Target, the heavy-metal-associated domain-containing protein from Flavobacterium (residues unprefixed): MIEIFRTNISKTTDARNMVLSLMSLYPTGKITFDLEDCDKVLRVETLRLKPDAIISLMQASGFACEILS

Starting antibody Fv (heavy chain H:, light chain L:, each numbered sequentially): VH: QVQLQESGPGLVKPSETLSLTCTVSGGFSLSSRYTLGWIRQPPGKGLEWIGSISALGSTAYNPSLKSRVTISVDTSKNQFSLKMNSMTAADTAVYYCARFQYYVTDSSRLYVDPHIEYWGQGTLVTVSS VL: QSALTQPPSVSGAPGQRVAISCTGSSANIGESNFVHWYQQLPRTAPKLLIYGNNKRASGVPDRFSGSQSGTSASLVITGLQPEDEADYFCQSNDFSTDSGVFGTGTKVTVL

Modelled complex:
Amino acid sequence: MIEIFRTNISKTTDARNMVLSLMSLYPTGKITFDLEDCDKVLRVETLRLKPDAIISLMQASGFACEILS
Amino acid sequence: QVQLQESGPGLVKPSETLSLTCTVSGGFSLSSRYTLGWIRQPPGKGLEWIGSISALGSTAYNPSLKSRVTISVDTSKNQFSLKMNSMTAADTAVYYCARFQYYVTDSSRLYVDPHIEYWGQGTLVTVSS
Amino acid sequence: QSALTQPPSVSGAPGQRVAISCTGSSANIGESNFVHWYQQLPRTAPKLLIYGNNKRASGVPDRFSGSQSGTSASLVITGLQPEDEADYFCQSNDFSTDSGVFGTGTKVTVL
Repeated sequence: MIEIFRTNISKTTDARNMVLSLMSLYPTGKITFDLEDCDKVLRVETLRLKPDAIISLMQASGFACEILS
Repeated sequence: QVQLQESGPGLVKPSETLSLTCTVSGGFSLSSRYTLGWIRQPPGKGLEWIGSISALGSTAYNPSLKSRVTISVDTSKNQFSLKMNSMTAADTAVYYCARFQYYVTDSSRLYVDPHIEYWGQGTLVTVSS
Repeated sequence: QSALTQPPSVSGAPGQRVAISCTGSSANIGESNFVHWYQQLPRTAPKLLIYGNNKRASGVPDRFSGSQSGTSASLVITGLQPEDEADYFCQSNDFSTDSGVFGTGTKVTVL
């Protein structure tokens, strides 16, 4: 299962900290940030993906996060 | 310096449940953000990943073992544990606890991938009647 | 699920070069799946040797190097030393099954 999110993360250090937090939800999930993309794309691929859990964790860390359609 | 120490019985009867504990020491608590896991090695054979657990309690398991395995964490004791049900002779192995580290690329396009930073000394578990 | 494939053994004389292959699939080795290597000396626990395809762990001599291309990886030991006689395991992550995967292991013998 794959989901793609628009974010407002602009700093590499924030993205690195955020991937470590997301690995706490999906310790073997495939997690990718593309900060060169205009939407600052987060891509998550895992067997039991729950988009609302990802959005909540991003928002609790102070970042915007929504499914990119 | 991080240290991992396995503890538990060295002998388990067929069909019974193995219960192992790993104690983490060396200058940080289990409340830190990291992933812990278990690996096993049958005598004279290769390594097999069993599963992992995050500091938030999220688990990932080897699909071939998932029906028999439970990994849990007790942050108040700096301990995490492995339970494996329905043990057979094929489960005789050295069991290692481990701490994972995440490799994250240095670019604006970030990939992340775990590897094993620290290994315990291992404990031999023999399944015999 | 499926192990990464390694040759069962390789050998070389002191000072020679040996290479250990690690073959996977697009599910576990690729652009975003990295290969890590562990050395297991006789009667000891494994230790990290190479991570992220080609980065040496602290204290690892530069005669050890790693690379990845396509769905395969390689560990190369140059200037082979007697103390390099050990078992070597590659490891990657299979994101289709959310699991870690080890290679079948390679015994290096120093002649």

Every structure and outcome here is a computed prediction, and none has been confirmed by experiment.

## Mutant 1, in CDR-H3

True or false: H:V112L strengthens binding to the target.

Prediction: False; modelled binding gets much weaker. H:V112 sits against the target's hydrophobic V19, M23 and I31, and with leucine the antibody can no longer be placed reliably. The patch probably lacks room for a longer side chain. The starting antibody remains the working design.

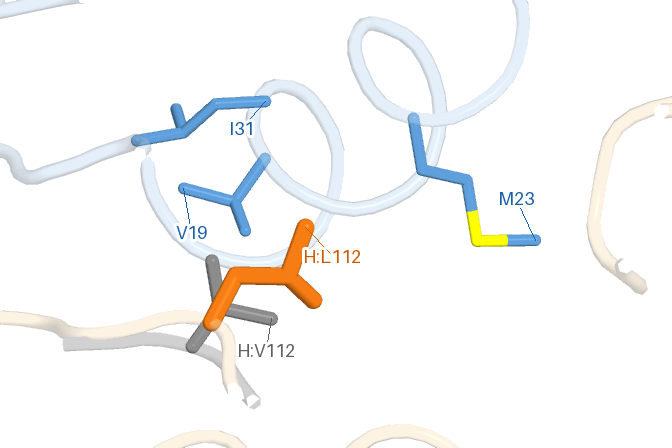
H:V112L, with the old side chain in gray, the new one in orange and target V19, M23 and I31 in blue. Here and below, any dashes link polar atoms that lie close in one sampled model; the description keeps to bonds found in a majority of the models.

## Mutant 2, in CDR-H2

How does H:S58P alter recognition of the target?

Prediction: Recognition worsens, and the swap is dropped. Proline keeps serine's contact with L25 but has no hydroxyl to hydrogen-bond to the backbone of S24 and L25. Elsewhere, H:D106 loses its salt bridge to R16. Proline's rigid ring may strain the loop.

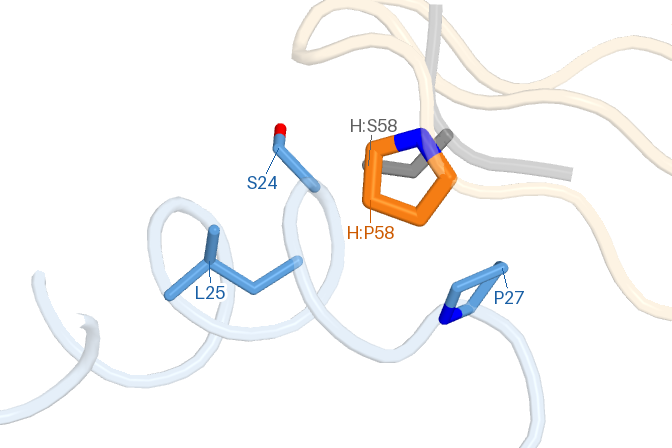
H:S58P beside target S24, L25 and P27.

## Mutant 3, in CDR-H3

How does binding shift, if at all, with H:L110Y?

Prediction: Computed binding falls sharply, so leucine stays. It nestles among A15, R16, F33 and L35, pairing its backbone with that of F33. Tyrosine yields no credible complex, suggesting that its large, polar-tipped ring does not fit this mostly nonpolar pocket.

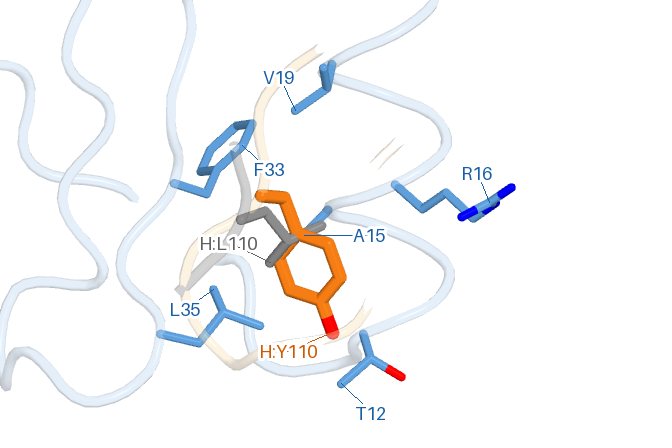
H:L110Y among target A15, R16, F33 and L35.

## Mutant 4, in CDR-H2 and CDR-L3

True or false: H:A60L with L:S96I strengthens binding.

Prediction: False; expected binding is far weaker, and both swaps are discarded. H:A60 rests on T28, while L:S96 only grazes L47. Enlarging both leaves the binding mode uncertain. Crowding is plausible, but either swap could be responsible.

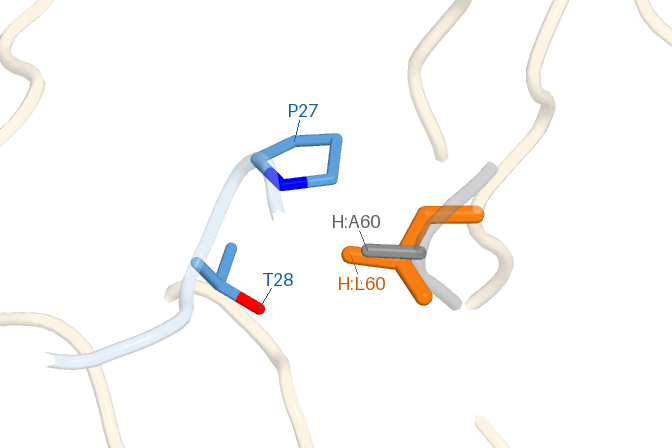
H:A60L near target P27 and T28.

## Mutant 5, in CDR-H3 and CDR-L3

How do H:Y102K and L:D98F together alter recognition?

Prediction: Recognition worsens greatly, and neither is kept. H:Y102 covers L20 and M23 and hydrogen-bonds to the P27 backbone. L:D98 hydrogen-bonds with T28, T46 and the L47 backbone. The mutant has no dependable bound arrangement, perhaps because it brings charge to a hydrophobic patch, a nonpolar ring to polar partners, or both.

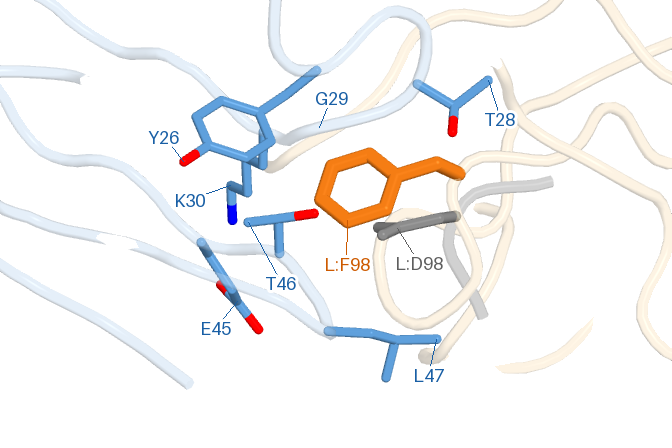
L:D98F laid onto the earlier design's pose, near target T28, T46 and L47.

## Mutant 6, in CDR-H3

Does binding shift with H:Y102F plus H:L110Y?

Prediction: Modelled binding drops steeply, and the working design stands. The original residues grip the helix from A15 to M23, whereas the mutant cannot be positioned with confidence. H:L110Y alone has the same effect, so this says little about removing the H:Y102 hydroxyl.

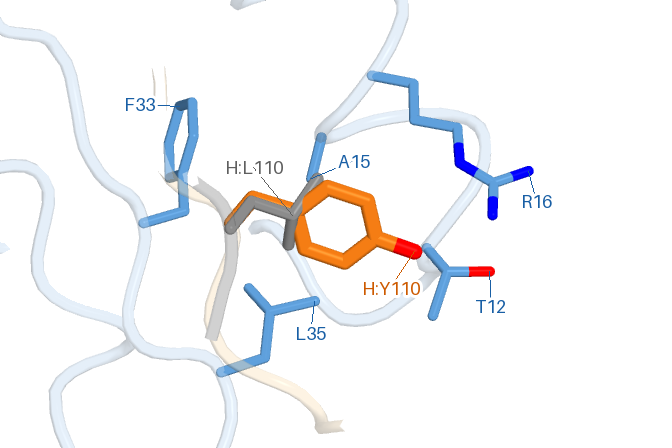
H:L110Y with target T12, A15, R16, F33 and L35.

## Mutant 7, in CDR-L3

True or false: L:S99G strengthens binding.

Prediction: False; computed binding is essentially unchanged, and serine stays. Either residue merely brushes T28, so the side chain seems dispensable. Neighbouring L:D98 trades its hydrogen bonds to T46 and the L47 backbone for new bonding to T28.

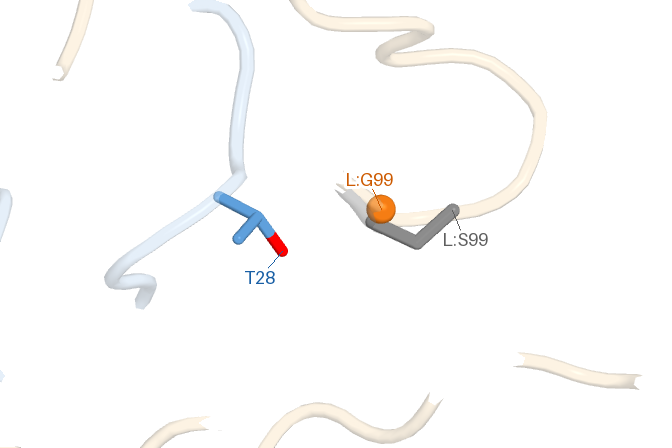
L:S99G next to target T28.

## Mutant 8, in CDR-H2

How does H:L56I alter the way the binder recognises the target?

Prediction: Recognition improves, and H:L56I enters the working design. Both isomers lie against S24, and the salt bridge from H:D106 to R16 disappears. These contacts do not explain the gain.

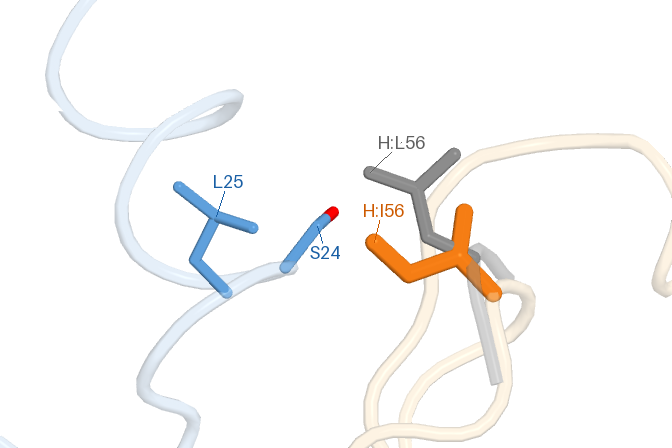
H:L56I beside target S24 and L25.

## Mutant 9, in CDR-H1 and CDR-L1

How does binding shift, if at all, with H:R33L and L:N33D?

Prediction: Expected binding shifts downward, so both are dropped. Leucine loses arginine's contact with S21, and framework H:W49 leaves T28. In return, L:D33 forms a salt bridge with K30, H:S58 meets P27, and H:D106 regains its bridge to R16. This mutant alone cannot show which swap is costly.

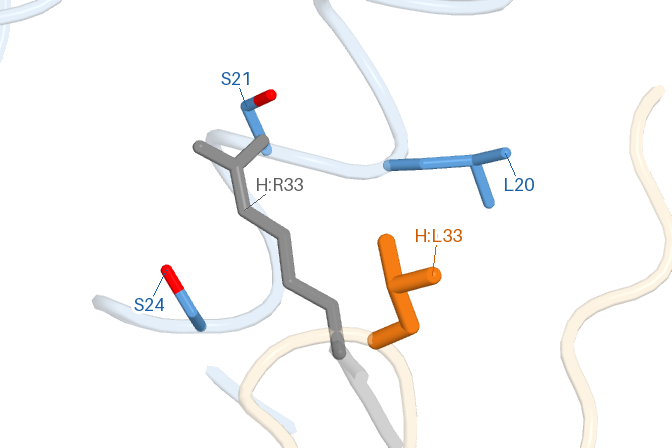
H:R33L near target L20, S21 and S24.

## Mutant 10, in CDR-H3

True or false: H:D106N strengthens binding.

Prediction: False; modelled binding holds about level, and aspartate stays. In the working design it only skims R16, as does the neutral asparagine, so its charge appears to contribute little.

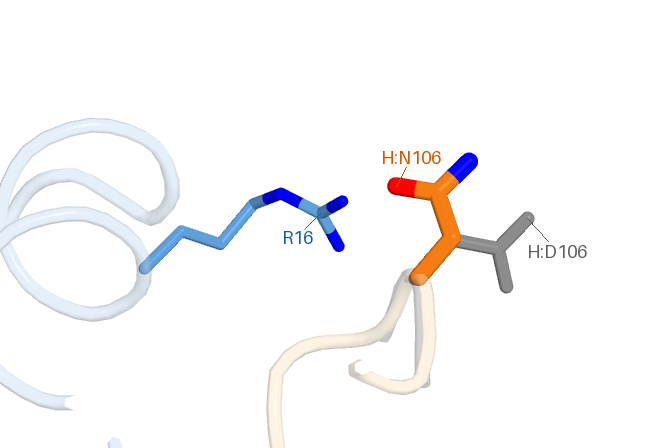
H:D106N next to target R16.

## Mutant 11, in CDR-L1

How does L:N33D alone alter recognition?

Prediction: Recognition worsens, and the swap is set aside. Asparagine has no lasting target contact, while aspartate again pairs with K30. However, H:S58 loses its hydrogen bond to the L25 backbone, and H:A60 comes off T28. The new salt bridge may pull the interface out of register, which could also account for mutant 9.

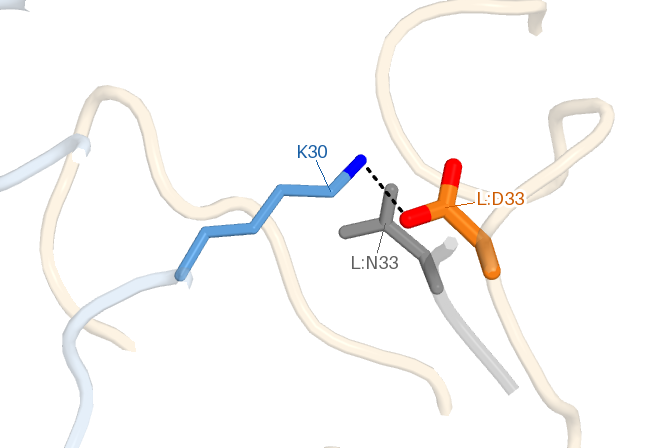
L:N33D beside target K30.

## Mutant 12, in CDR-H2

Which way, if any, does binding shift with H:S58M?

Prediction: Computed binding hardly moves, so serine remains. Methionine replaces hydrogen bonds to the S24 and L25 backbone with packing against those residues, and H:V104 reaches L20. Packing seems to offset the lost bonds, in keeping with rigidity being proline's problem here.

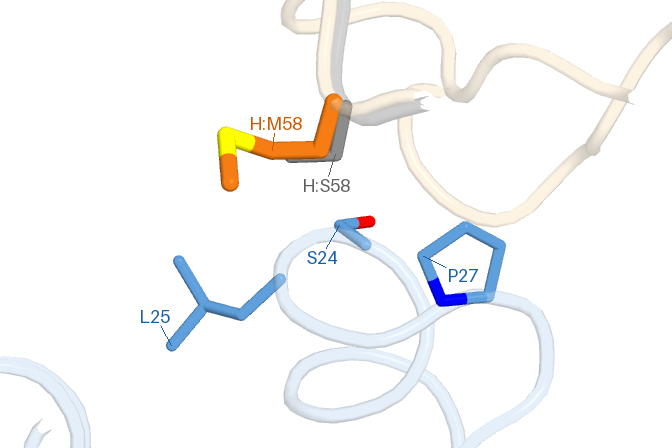
H:S58M with target S24, L25 and P27.

## Mutant 13, in CDR-H3

True or false: H:S108A strengthens binding.

Prediction: False; expected binding is much the same, and the swap is not adopted. Alanine gives up the hydrogen bond to E36 but still leans on it and keeps the backbone pairing with L35. The main chain probably matters more here than the hydroxyl.

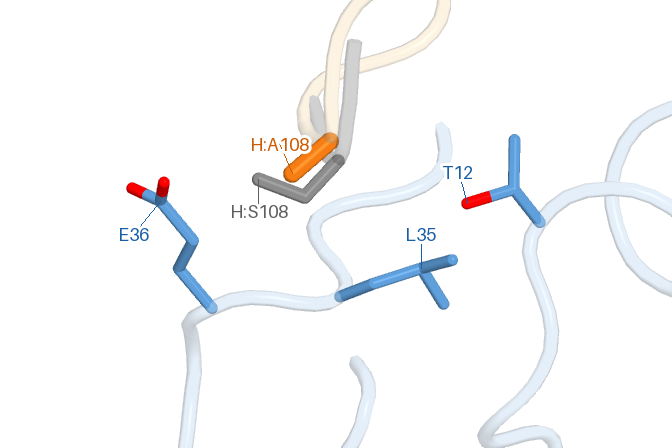
H:S108A near target L35 and E36.

## Mutant 14, in CDR-H1 and CDR-H3

How do H:R33T and H:R109M alter recognition?

Prediction: Recognition is essentially unchanged, and both arginines stay. Threonine loses the S21 contact and only grazes S24. Methionine lies against D34 where arginine makes a salt bridge. Unless the effects cancel, neither charge seems essential.

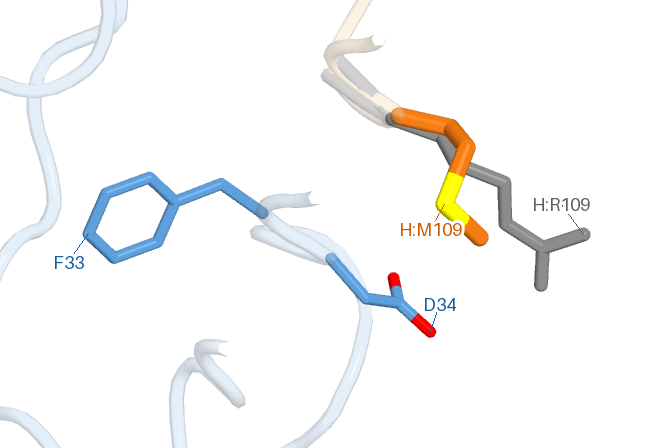
H:R109M beside target F33 and D34.

## Mutant 15, in CDR-H3 and CDR-L3

How does binding shift, if at all, with H:V104I and L:F95H?

Prediction: Modelled binding shifts upward, and both join the working design. Isoleucine keeps valine's backbone hydrogen bond and packing with R16, and its extra carbon extends the contact to V19 and L20. Histidine rests on K30 as phenylalanine does, and its polar ring also hydrogen-bonds to the T28 backbone. H:S58 picks up P27 as well. Either swap could supply the gain.

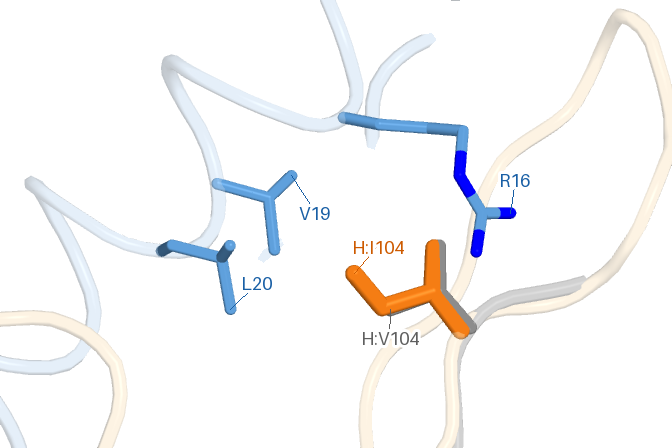
H:V104I against target R16, V19 and L20.

## Mutant 16, in CDR-H3

True or false: H:L110V strengthens binding.

Prediction: True, computed binding improves, and the swap is carried forward. Valine keeps the A15 and R16 contacts and the F33 backbone pairing, while exchanging packing against F33 and L35 for V19. H:R109 gains a salt bridge to E36, and H:V112 lets go of I31. A compact, beta-branched residue may suit this strand-like pairing in a pocket too tight for tyrosine.

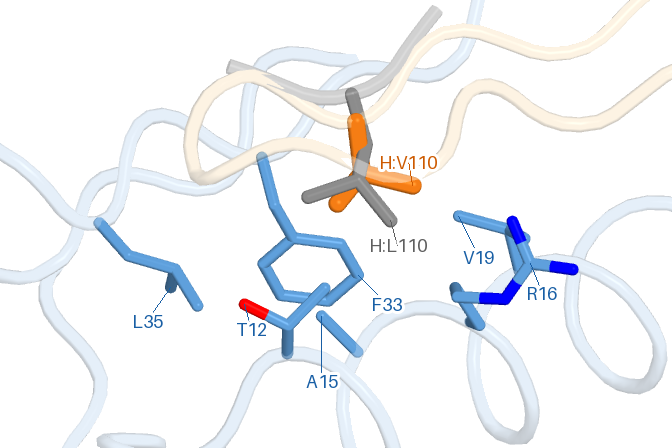
H:L110V among target A15, R16, V19, F33 and L35.

## Mutant 17, in CDR-H2 and CDR-H3

How do H:S52D and H:D106E alter recognition?

Prediction: Recognition worsens, and neither is retained. Before and after, H:52 only skims P27 and T28, and H:106 skims R16. Glutamate loses a faint T12 contact, and L:S32 loses its hydrogen bond to K30. An unpaired charge at H:52 might be costly, but the contacts leave the cause unclear.

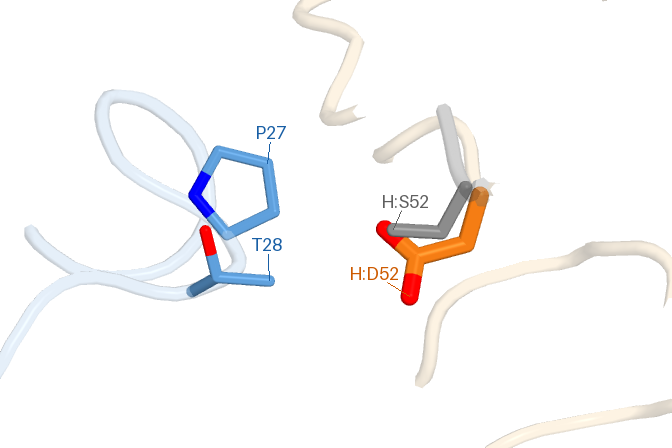
H:S52D near target P27 and T28.

## Mutant 18, in CDR-H1 and CDR-L1

Does binding shift with H:T35Q plus L:S32D?

Prediction: Expected binding shifts upward, and both are kept. Threonine scarcely reaches P27, whereas the longer glutamine lies against it and hydrogen-bonds to its backbone. Aspartate replaces serine's hydrogen bond to K30 with bonding and packing at T32. Elsewhere, the L:E31 backbone bonds to K30, H:R33 meets L20, and H:R109 trades its E36 bridge and D34 packing for contact with T32. The swaps' separate shares are unknown.

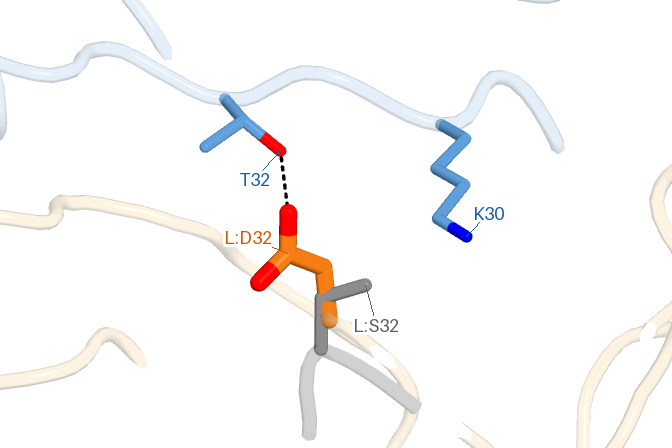
L:S32D beside target K30 and T32.

## The resulting design

The best design carries H:T35Q, H:L56I, H:V104I, H:L110V, L:S32D and L:F95H. It is predicted to bind far better than the start, through a confidently modelled interface.

Its sequence: VH: QVQLQESGPGLVKPSETLSLTCTVSGGFSLSSRYQLGWIRQPPGKGLEWIGSISAIGSTAYNPSLKSRVTISVDTSKNQFSLKMNSMTAADTAVYYCARFQYYITDSSRVYVDPHIEYWGQGTLVTVSS VL: QSALTQPPSVSGAPGQRVAISCTGSSANIGEDNFVHWYQQLPRTAPKLLIYGNNKRASGVPDRFSGSQSGTSASLVITGLQPEDEADYFCQSNDHSTDSGVFGTGTKVTVL

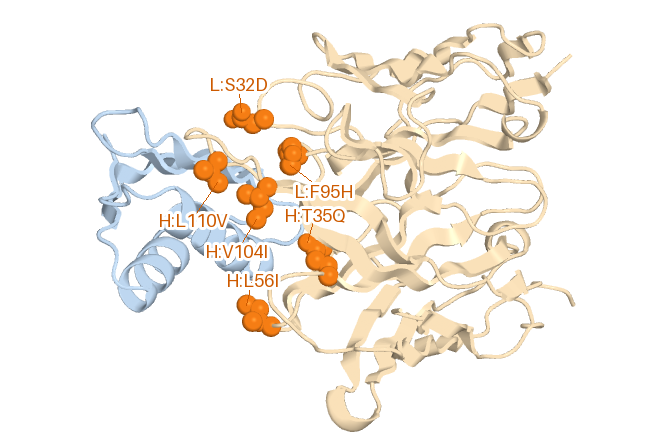
The whole final complex, with the target pale blue, the binder pale orange and the changed side chains as orange spheres.

## What this target wants

The predictions favor a closely fitted hydrophobic CDR-H3 on the target helix from A15 to M23, with backbone pairing to F33 and L35. Valine is the preferred residue of those tried at H:110 and H:112. Tyrosine at H:102 covers L20 and M23, though it is never varied alone.

Around this core, they favor isoleucine at H:56. They also favor isoleucine at H:104 with histidine at L:95, and glutamine at H:35 with aspartate at L:32, each tested only as a pair. These add helix packing and hydrogen bonds to P27, T28 and T32. The hydroxyls of H:S108 and L:S99 and the charge of H:D106 appear optional.

The predictions disfavor extra bulk at H:110 or H:112, proline at H:58, and aspartate at L:33 despite its salt bridge. They also argue against the pairs H:A60L with L:S96I, H:Y102K with L:D98F, and H:S52D with H:D106E. Overall, they reward fit and well-placed hydrogen bonds more than added salt bridges.